Tuning a minibinder against a PIN domain protein

An isoleucine, flanked by acidic residues on one helix, marks this site on the target, a PIN domain-containing protein from Ignavibacteriota. The binder has 67 residues and three helices. All structures and outcomes here come from computation, not from experiment.

Target sequence: MNQKTIPRFLIETDVLADHLITDSKTESYLIKLMKSGICFTSVLNASELFLLTDSQLELQRVNDVLYSIKVLGIHARYSLSVPKYKNRFNNLRDTLFYILADLNKLTIVSLKPDRFNNINVNSYHPEFIISQVF

Starting binder: QKINKDDLSDLEFILLIVRFLLRNRGKTPNLGDAYDAFKEFLREQGVIFDDDDEEIYEAFRYAFGRR

Backbone model:
């Protein structure tokens, strides 16, 4: 009997932003990732996308993206993990994003994945994931 | 207020490109004209950069090709 574990991805803002600029005739990285596993992002990433918008049309497009994936909150308990990563990341935003991935056992997907390389969490470029059959 | 491009995080810089491309959605200039307009957008945002910076050009070209 063959068991498959469905991958669980934490999508960084840069991949979500890439989706917003991808031609509607082309499957974006995000769409391909959604076919490969369960896609999450966080309230931090959603907020960053909303800050890009200057019109109701752009706002609707951001809402459509966020509706298509699972948006996770930042739980109060995550602050307890911050000292574990003191000086590991350049800012609190990246630290909390990493902690979210670590505590929820998510694989980070980013256009610049080396920002999040660490022992407990895998971080990959979308092309790496997409190139893996299955 | 001015900020050197090299002081922007990779994410901040990528999001500037995306913001420019979203504002110019539906326009179809060639890469060269679009890049010239993007550089002007960066100046309007207060970003200081070398006009011949190949890293900026390559990042823009990549994102422009994604659209």

The binder's first helix lays L11, I14, L15, V18, L21 and L22 along the target, the last three meeting that isoleucine, I21. Binder R19 and R23 form salt bridges with target D54, while the third helix contributes Y62 and R66. Each variant mutates the baseline, meaning the best design so far, and is compared with it.

1. Q: How would L to Q at position 11 and L to F at position 21, both in the first helix, change predicted engagement with the target?

A: They weaken it. Binder L11 rests against target T13 and D14, and binder L21 against target I21, but the variant has no reliable placement. Added polarity at 11 or added bulk at 21 could be responsible.

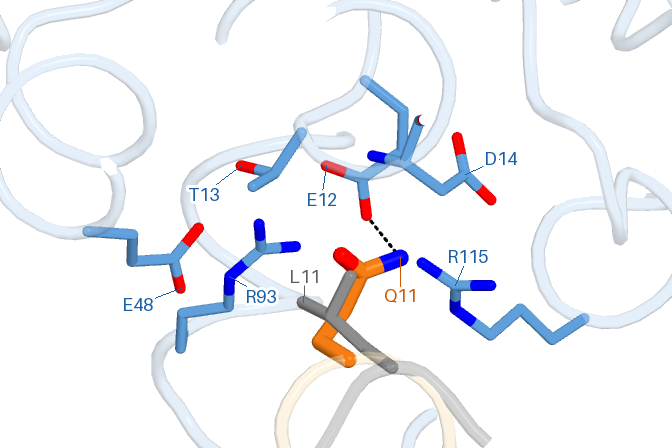
L to Q at position 11 near target T13 and D14, with the old side chain gray, the new one orange and target residues blue. Dashes in these pictures mark polar contacts in a single prediction; a bond that most other predictions lack is treated as absent in the text.

2. Q: Is the variant with A to D at position 59, in the third helix, predicted to outperform the baseline?

A: No, it is on par. Neither side chain holds a contact with the target. Elsewhere, binder R19 loses its salt bridge to target D54, which suggests that this pairing is dispensable.

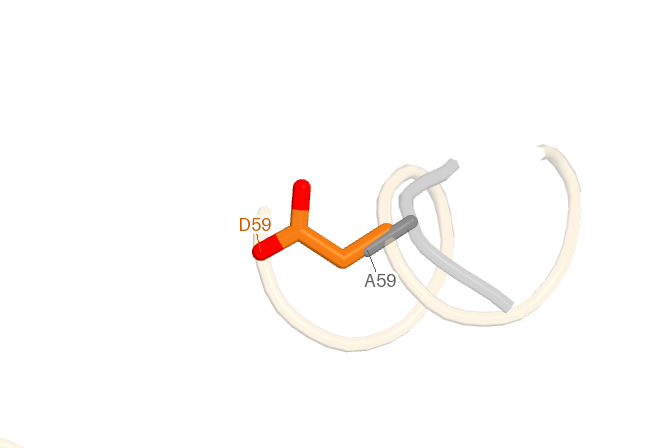
A to D at position 59, with no target residue close enough to draw.

3. Q: Would R to M at position 23, in the first helix, and R to H at position 66, in the third, strengthen the modelled grip?

A: No, they weaken it greatly. Binder R23 pairs with target D54, while R66 pairs with target D18 and leans on Y29. The variant cannot be placed with confidence. Removing positive charges that face aspartates is a likely cause, though their shares are unknown.

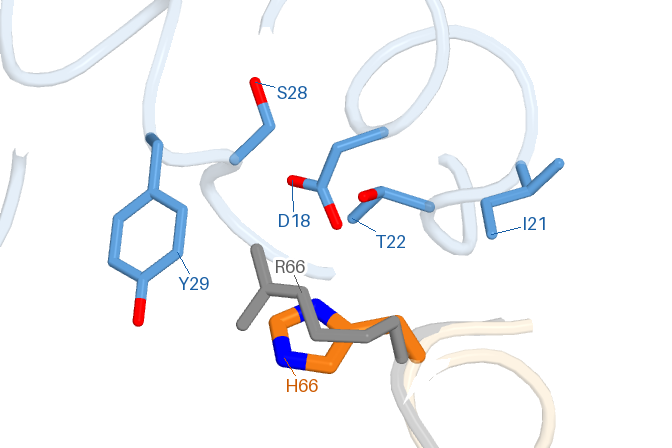
R to H at position 66, near target D18 and Y29.

4. Q: Would A to L at position 63 and R to I at position 66, both in the third helix, give better or worse predicted binding?

A: Worse. Binder L63 settles against target I21, which alanine only grazes. Binder I66 touches target D18 and I21 and makes a backbone-to-backbone hydrogen bond with D23, but the salt bridge to D18 is gone. That loss may outweigh the new packing.

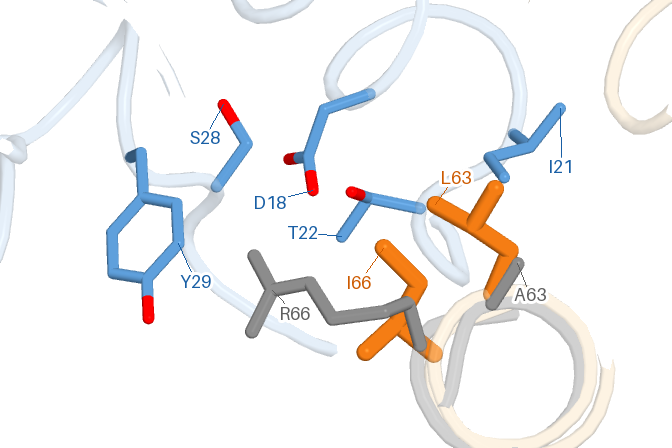
A to L at position 63 and R to I at position 66, near target D18, I21 and Y29.

5. Q: With L to F at position 15, in the first helix, and R to E at position 67, the chain's end, does predicted binding match, exceed or fall short of the baseline?

A: It falls far short. Binder L15 sits against target T13 and L52, and R67 brushes target I21, T22 and D23. No dependable binding arrangement emerges. The ring may be too bulky, or glutamate may be repelled by target D23.

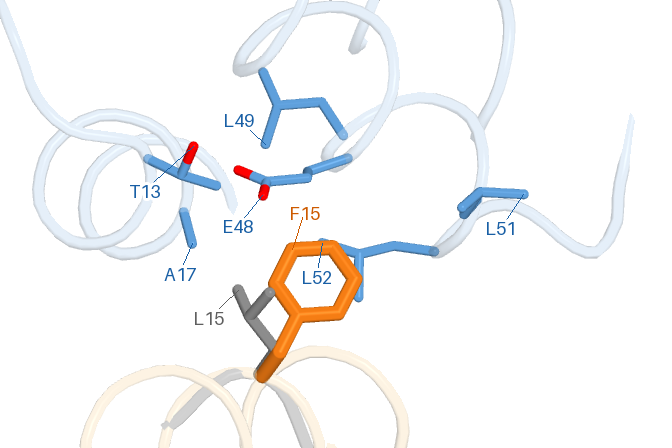
L to F at position 15, laid onto the earlier design's pose, near target T13 and L52.

6. Q: How would R to K at position 25, in the loop after the first helix, change predicted engagement?

A: It leaves engagement about the same. Binder R25 hydrogen-bonds to the backbone of target L20 and lies against target R61, despite their like charges. Lysine gives up the bond and the packing but stays near R61, so those contacts appear to add little.

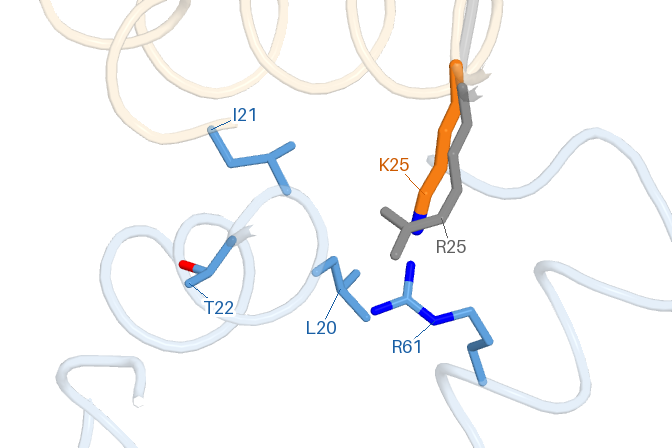
R to K at position 25, near target L20 and R61.

7. Q: Is the variant with R to K at position 19, in the first helix, and D to E at position 51, in a loop, predicted to outperform the baseline?

A: Yes, and both mutations enter the baseline. Binder K19 only skims target L51, L52 and D54, where arginine makes a salt bridge. Binder position 51 has no lasting contact either way. The contacts do not explain the gain, and neither mutation can take sole credit.

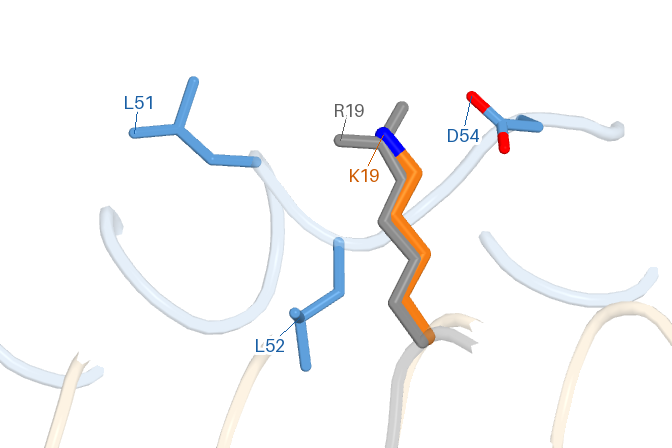
R to K at position 19, near target L51, L52 and D54.

8. Q: Would L to A at position 15, in the first helix, strengthen the modelled grip?

A: No, it weakens the grip sharply, and no trustworthy complex is found. Alanine suits a helix well, so the likely problem is reach: its methyl group cannot fill the space that leucine occupies against target T13 and L52.

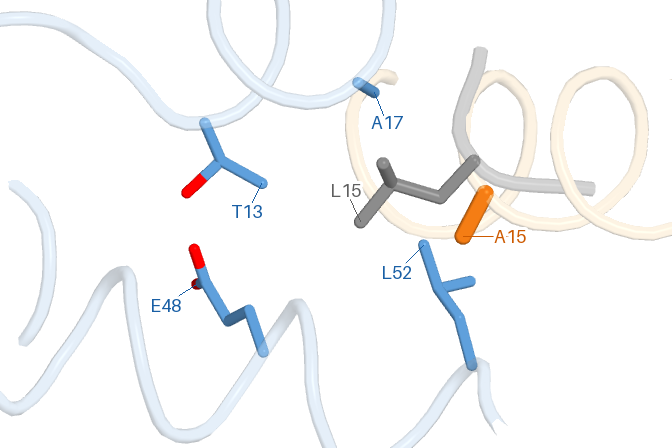
L to A at position 15, near target T13 and L52.

9. Q: Would L to D at position 22, in the first helix, and R to N at position 67, the chain's end, give better or worse predicted binding?

A: Far worse, with the binder's placement left uncertain. Binder L22 covers target L20 and I21, while R67 makes only glancing contact. Burying a charge against nonpolar side chains is costly, so aspartate is a natural suspect, though it is not tested alone.

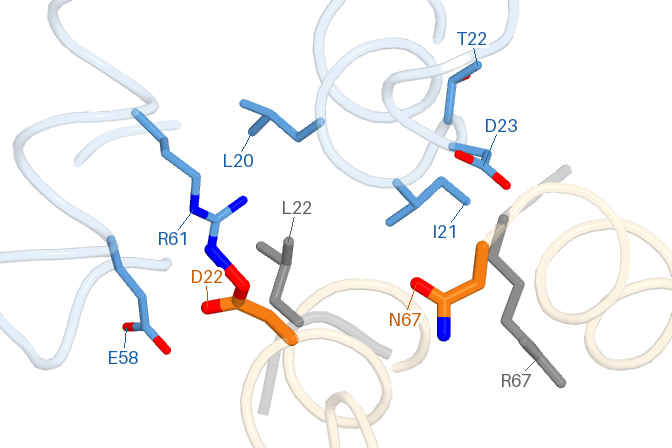
L to D at position 22 and R to N at position 67, near target L20, I21 and D23.

10. Q: With L to Q at position 11, in the first helix, and A to V at position 63, in the third, does predicted binding match, exceed or fall short of the baseline?

A: It falls short. Binder Q11 hydrogen-bonds to target E12 and still touches D14, but leaves T13. Valine, like alanine, hardly reaches target I21. Binder I14 trades target D14 for K112, and binder Y62 gains a hydrogen bond to target H125. Both variants containing Q11 fare worse, hinting that a polar bond is a poor substitute for leucine's packing.

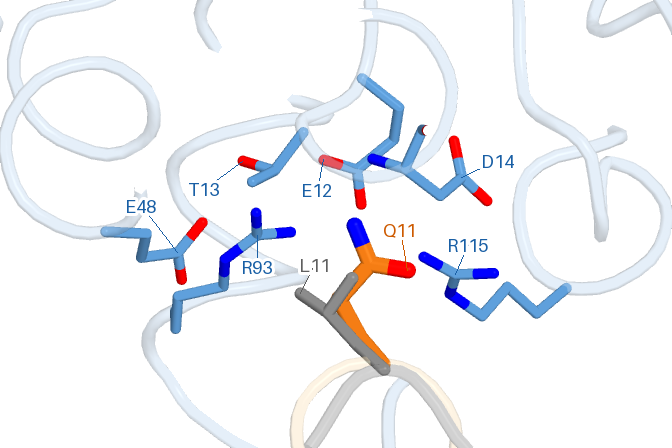
L to Q at position 11, near target E12, T13 and D14.

11. Q: How would L to S at position 15, in the first helix, change predicted engagement?

A: It weakens engagement severely, leaving no convincing fit. Serine is small and polar, so it probably leaves target T13 and L52 uncovered, much as alanine would.

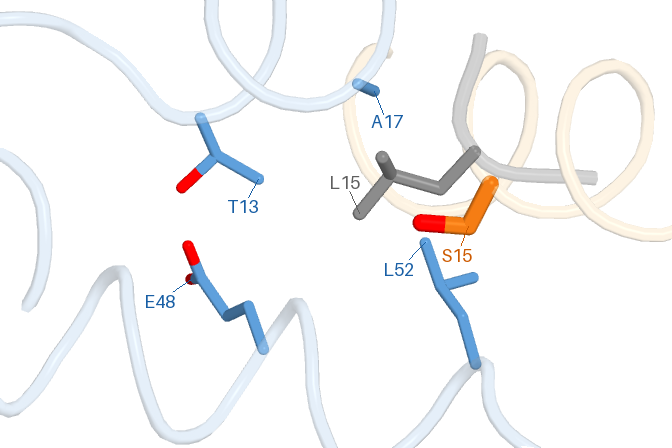
L to S at position 15, near target T13 and L52.

12. Q: Is the variant with A to L at position 63, in the third helix, predicted to outperform the baseline?

A: Yes, by a wide margin, and it becomes the baseline. Leucine nestles against target I21, which alanine and valine scarcely reach, probably burying more nonpolar surface. Binder I14 also gains contact with target K112, and Y62 bonds to target H125, but both contacts appear in variant 10 too, so leucine's reach is the likelier explanation. This also points to the mutation at 66 as the liability in variant 4.

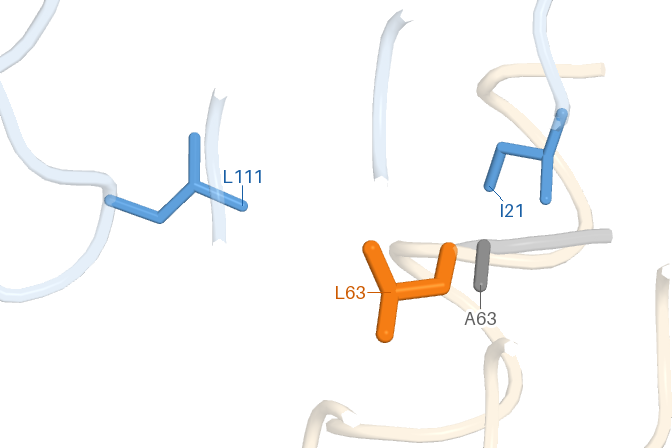
A to L at position 63, near target I21 and L111.

13. Q: Would L to N at position 15 and K to S at position 19, both in the first helix, strengthen the modelled grip?

A: No, they weaken it greatly, and the binder finds no well-defined position. Asparagine is close to leucine in size but brings a polar amide toward target T13 and L52. Binder K19 only grazes the target, so position 15 is the likelier cause, consistent with the other replacements there.

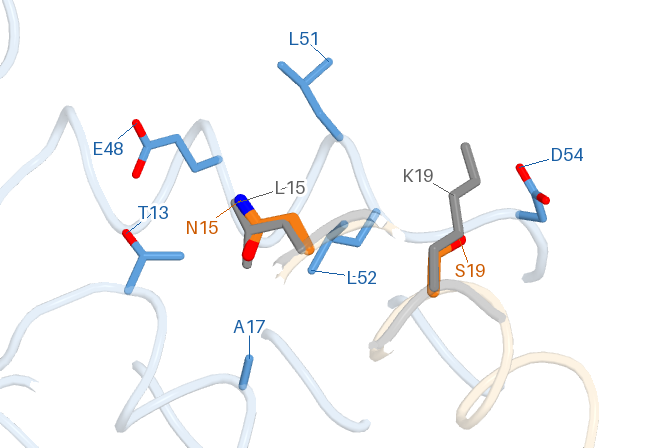
L to N at position 15 and K to S at position 19, near target T13, L52 and D54.

14. Q: Would N to K at position 30, in a loop, and A to D at position 59, in the third helix, give better or worse predicted binding?

A: Neither; it is about the same. Position 30 makes no steady contact before or after. This time binder D59 forms a salt bridge with target K112, yet no benefit shows, perhaps because charges paired at an interface's edge compete with water.

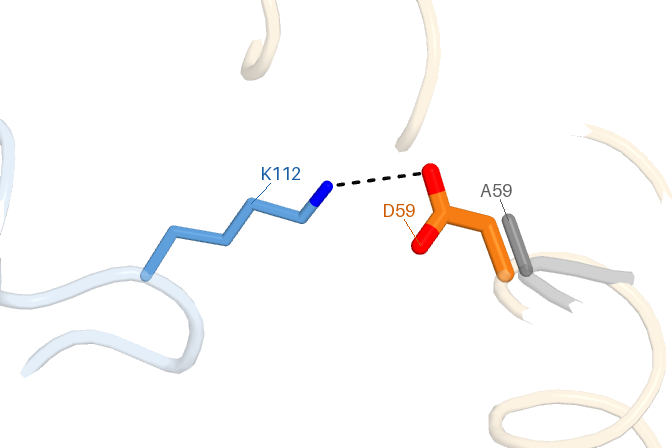
A to D at position 59, near target K112.

15. Q: With R to F at position 66, in the third helix, does predicted binding match, exceed or fall short of the baseline?

A: It falls far short. Phenylalanine lies against target D18, I21 and Y29, and its backbone hydrogen-bonds to that of target D23, but it cannot form arginine's salt bridge with D18. Since variants with histidine or isoleucine here also lose ground, that charge pairing seems to matter more than extra packing.

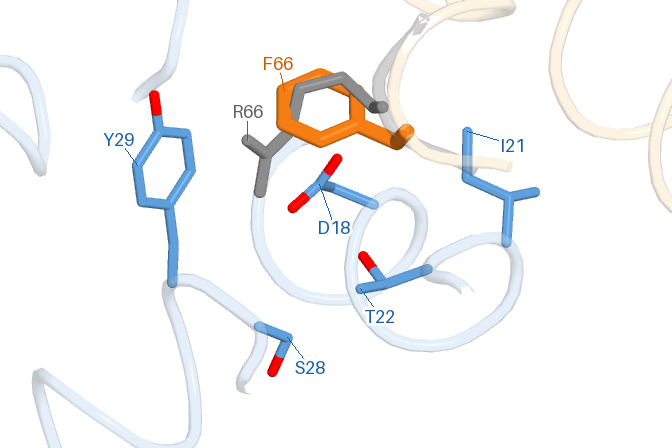
R to F at position 66, near target D18, I21 and Y29.

16. Q: How would K to L at position 39, in the second helix, change predicted engagement?

A: It leaves engagement essentially unchanged. Neither residue keeps a contact with the target, so the added nonpolar surface presumably has nothing there to cover.

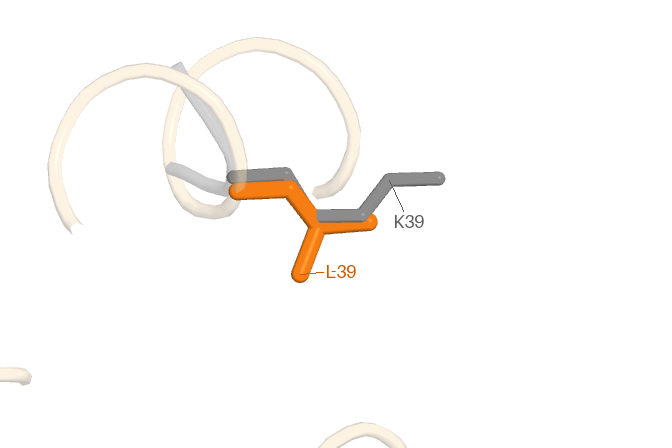
K to L at position 39, with no target residue close enough to draw.

17. Q: Is the variant with N to S at position 4, in the opening loop, predicted to outperform the baseline?

A: No, the two are on par. One small polar residue replaces another, and neither engages the target.

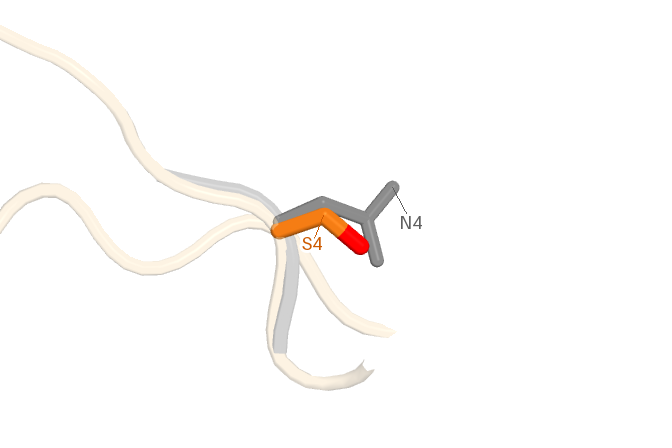
N to S at position 4, with no target residue close enough to draw.

18. Q: Would Q to E at position 45, in the second helix, and G to S at position 65, in the third, strengthen the modelled grip?

A: No, the grip stays roughly where it is. Neither the new charge nor the new hydroxyl finds a steady partner on the target, and the original residues have none either.

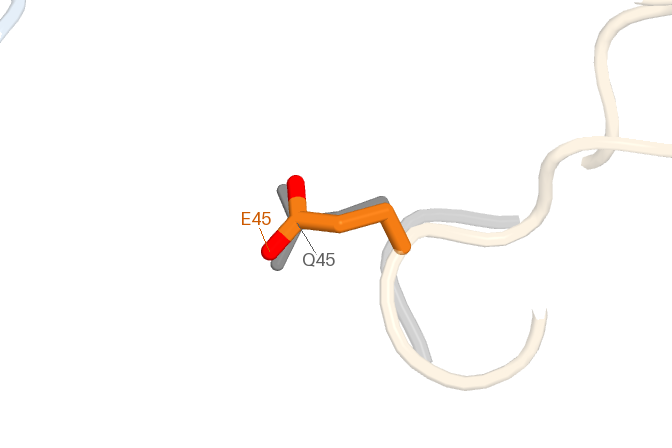
Q to E at position 45, with no target residue close enough to draw.

19. Q: Would K to F at position 19, in the first helix, and R to N at position 67, the chain's end, give better or worse predicted binding?

A: Far worse. Binder F19 presses against target L52, while N67 merely brushes target I21. Binder R23 gains a hydrogen bond to the backbone of target L52, contact with D54 and a salt bridge with E58, but binder L22 loses target L20 and I21. The ring may shift the helix off this nonpolar patch, although losing R67 could also contribute.

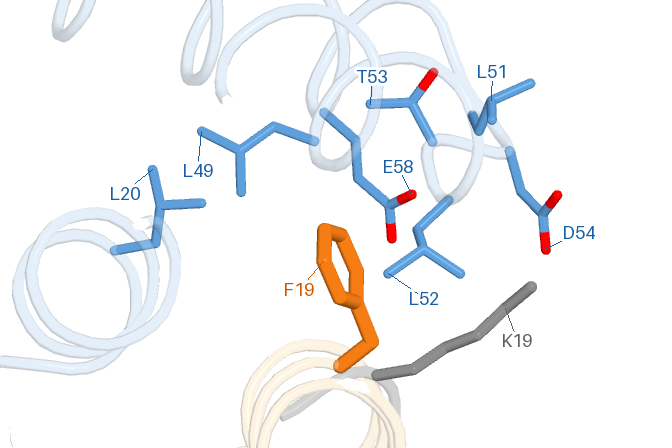
K to F at position 19, near target L51, L52 and D54.

The best design is variant 12, which carries R to K at position 19, D to E at position 51 and A to L at position 63. It is predicted to bind far better than the starting binder, with a confidently modelled interface.

Final binder: QKINKDDLSDLEFILLIVKFLLRNRGKTPNLGDAYDAFKEFLREQGVIFDEDDEEIYEAFRYLFGRR

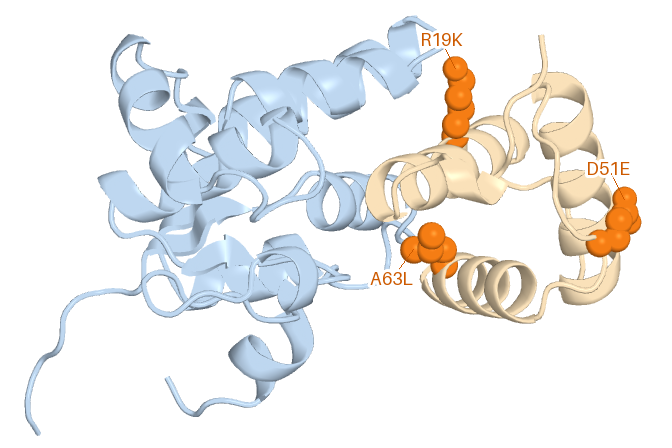
The final complex, with the target pale blue, the binder pale orange and side chains that differ from the start as orange spheres.

For this target, the predictions favor nonpolar side chains of well-matched size. Target I21 is the hub, met by binder V18, L21, L22 and L63, and leucine at 63 gives the clearest gain. Binder L15, against target T13 and L52, tolerates neither alanine nor serine, and variants with phenylalanine or asparagine there also fare badly. Leucines at 11 and 22 look worth keeping, though that evidence comes from paired mutations.

Beside this patch, the predictions favor arginine at binder position 66, facing target D18, and less certainly at 23, facing target D54. Lysine serves at 19 and 25, and the mutations tried at 4, 30, 39, 45, 59 and 65 make little difference. The changes to avoid are shrinking L15, putting polar or charged groups into the nonpolar face, and trading the salt bridge at 66 for packing. Rings at 15, 19 and 21 and replacements of R67 also call for caution, since they appear only in paired mutations that weaken predicted binding.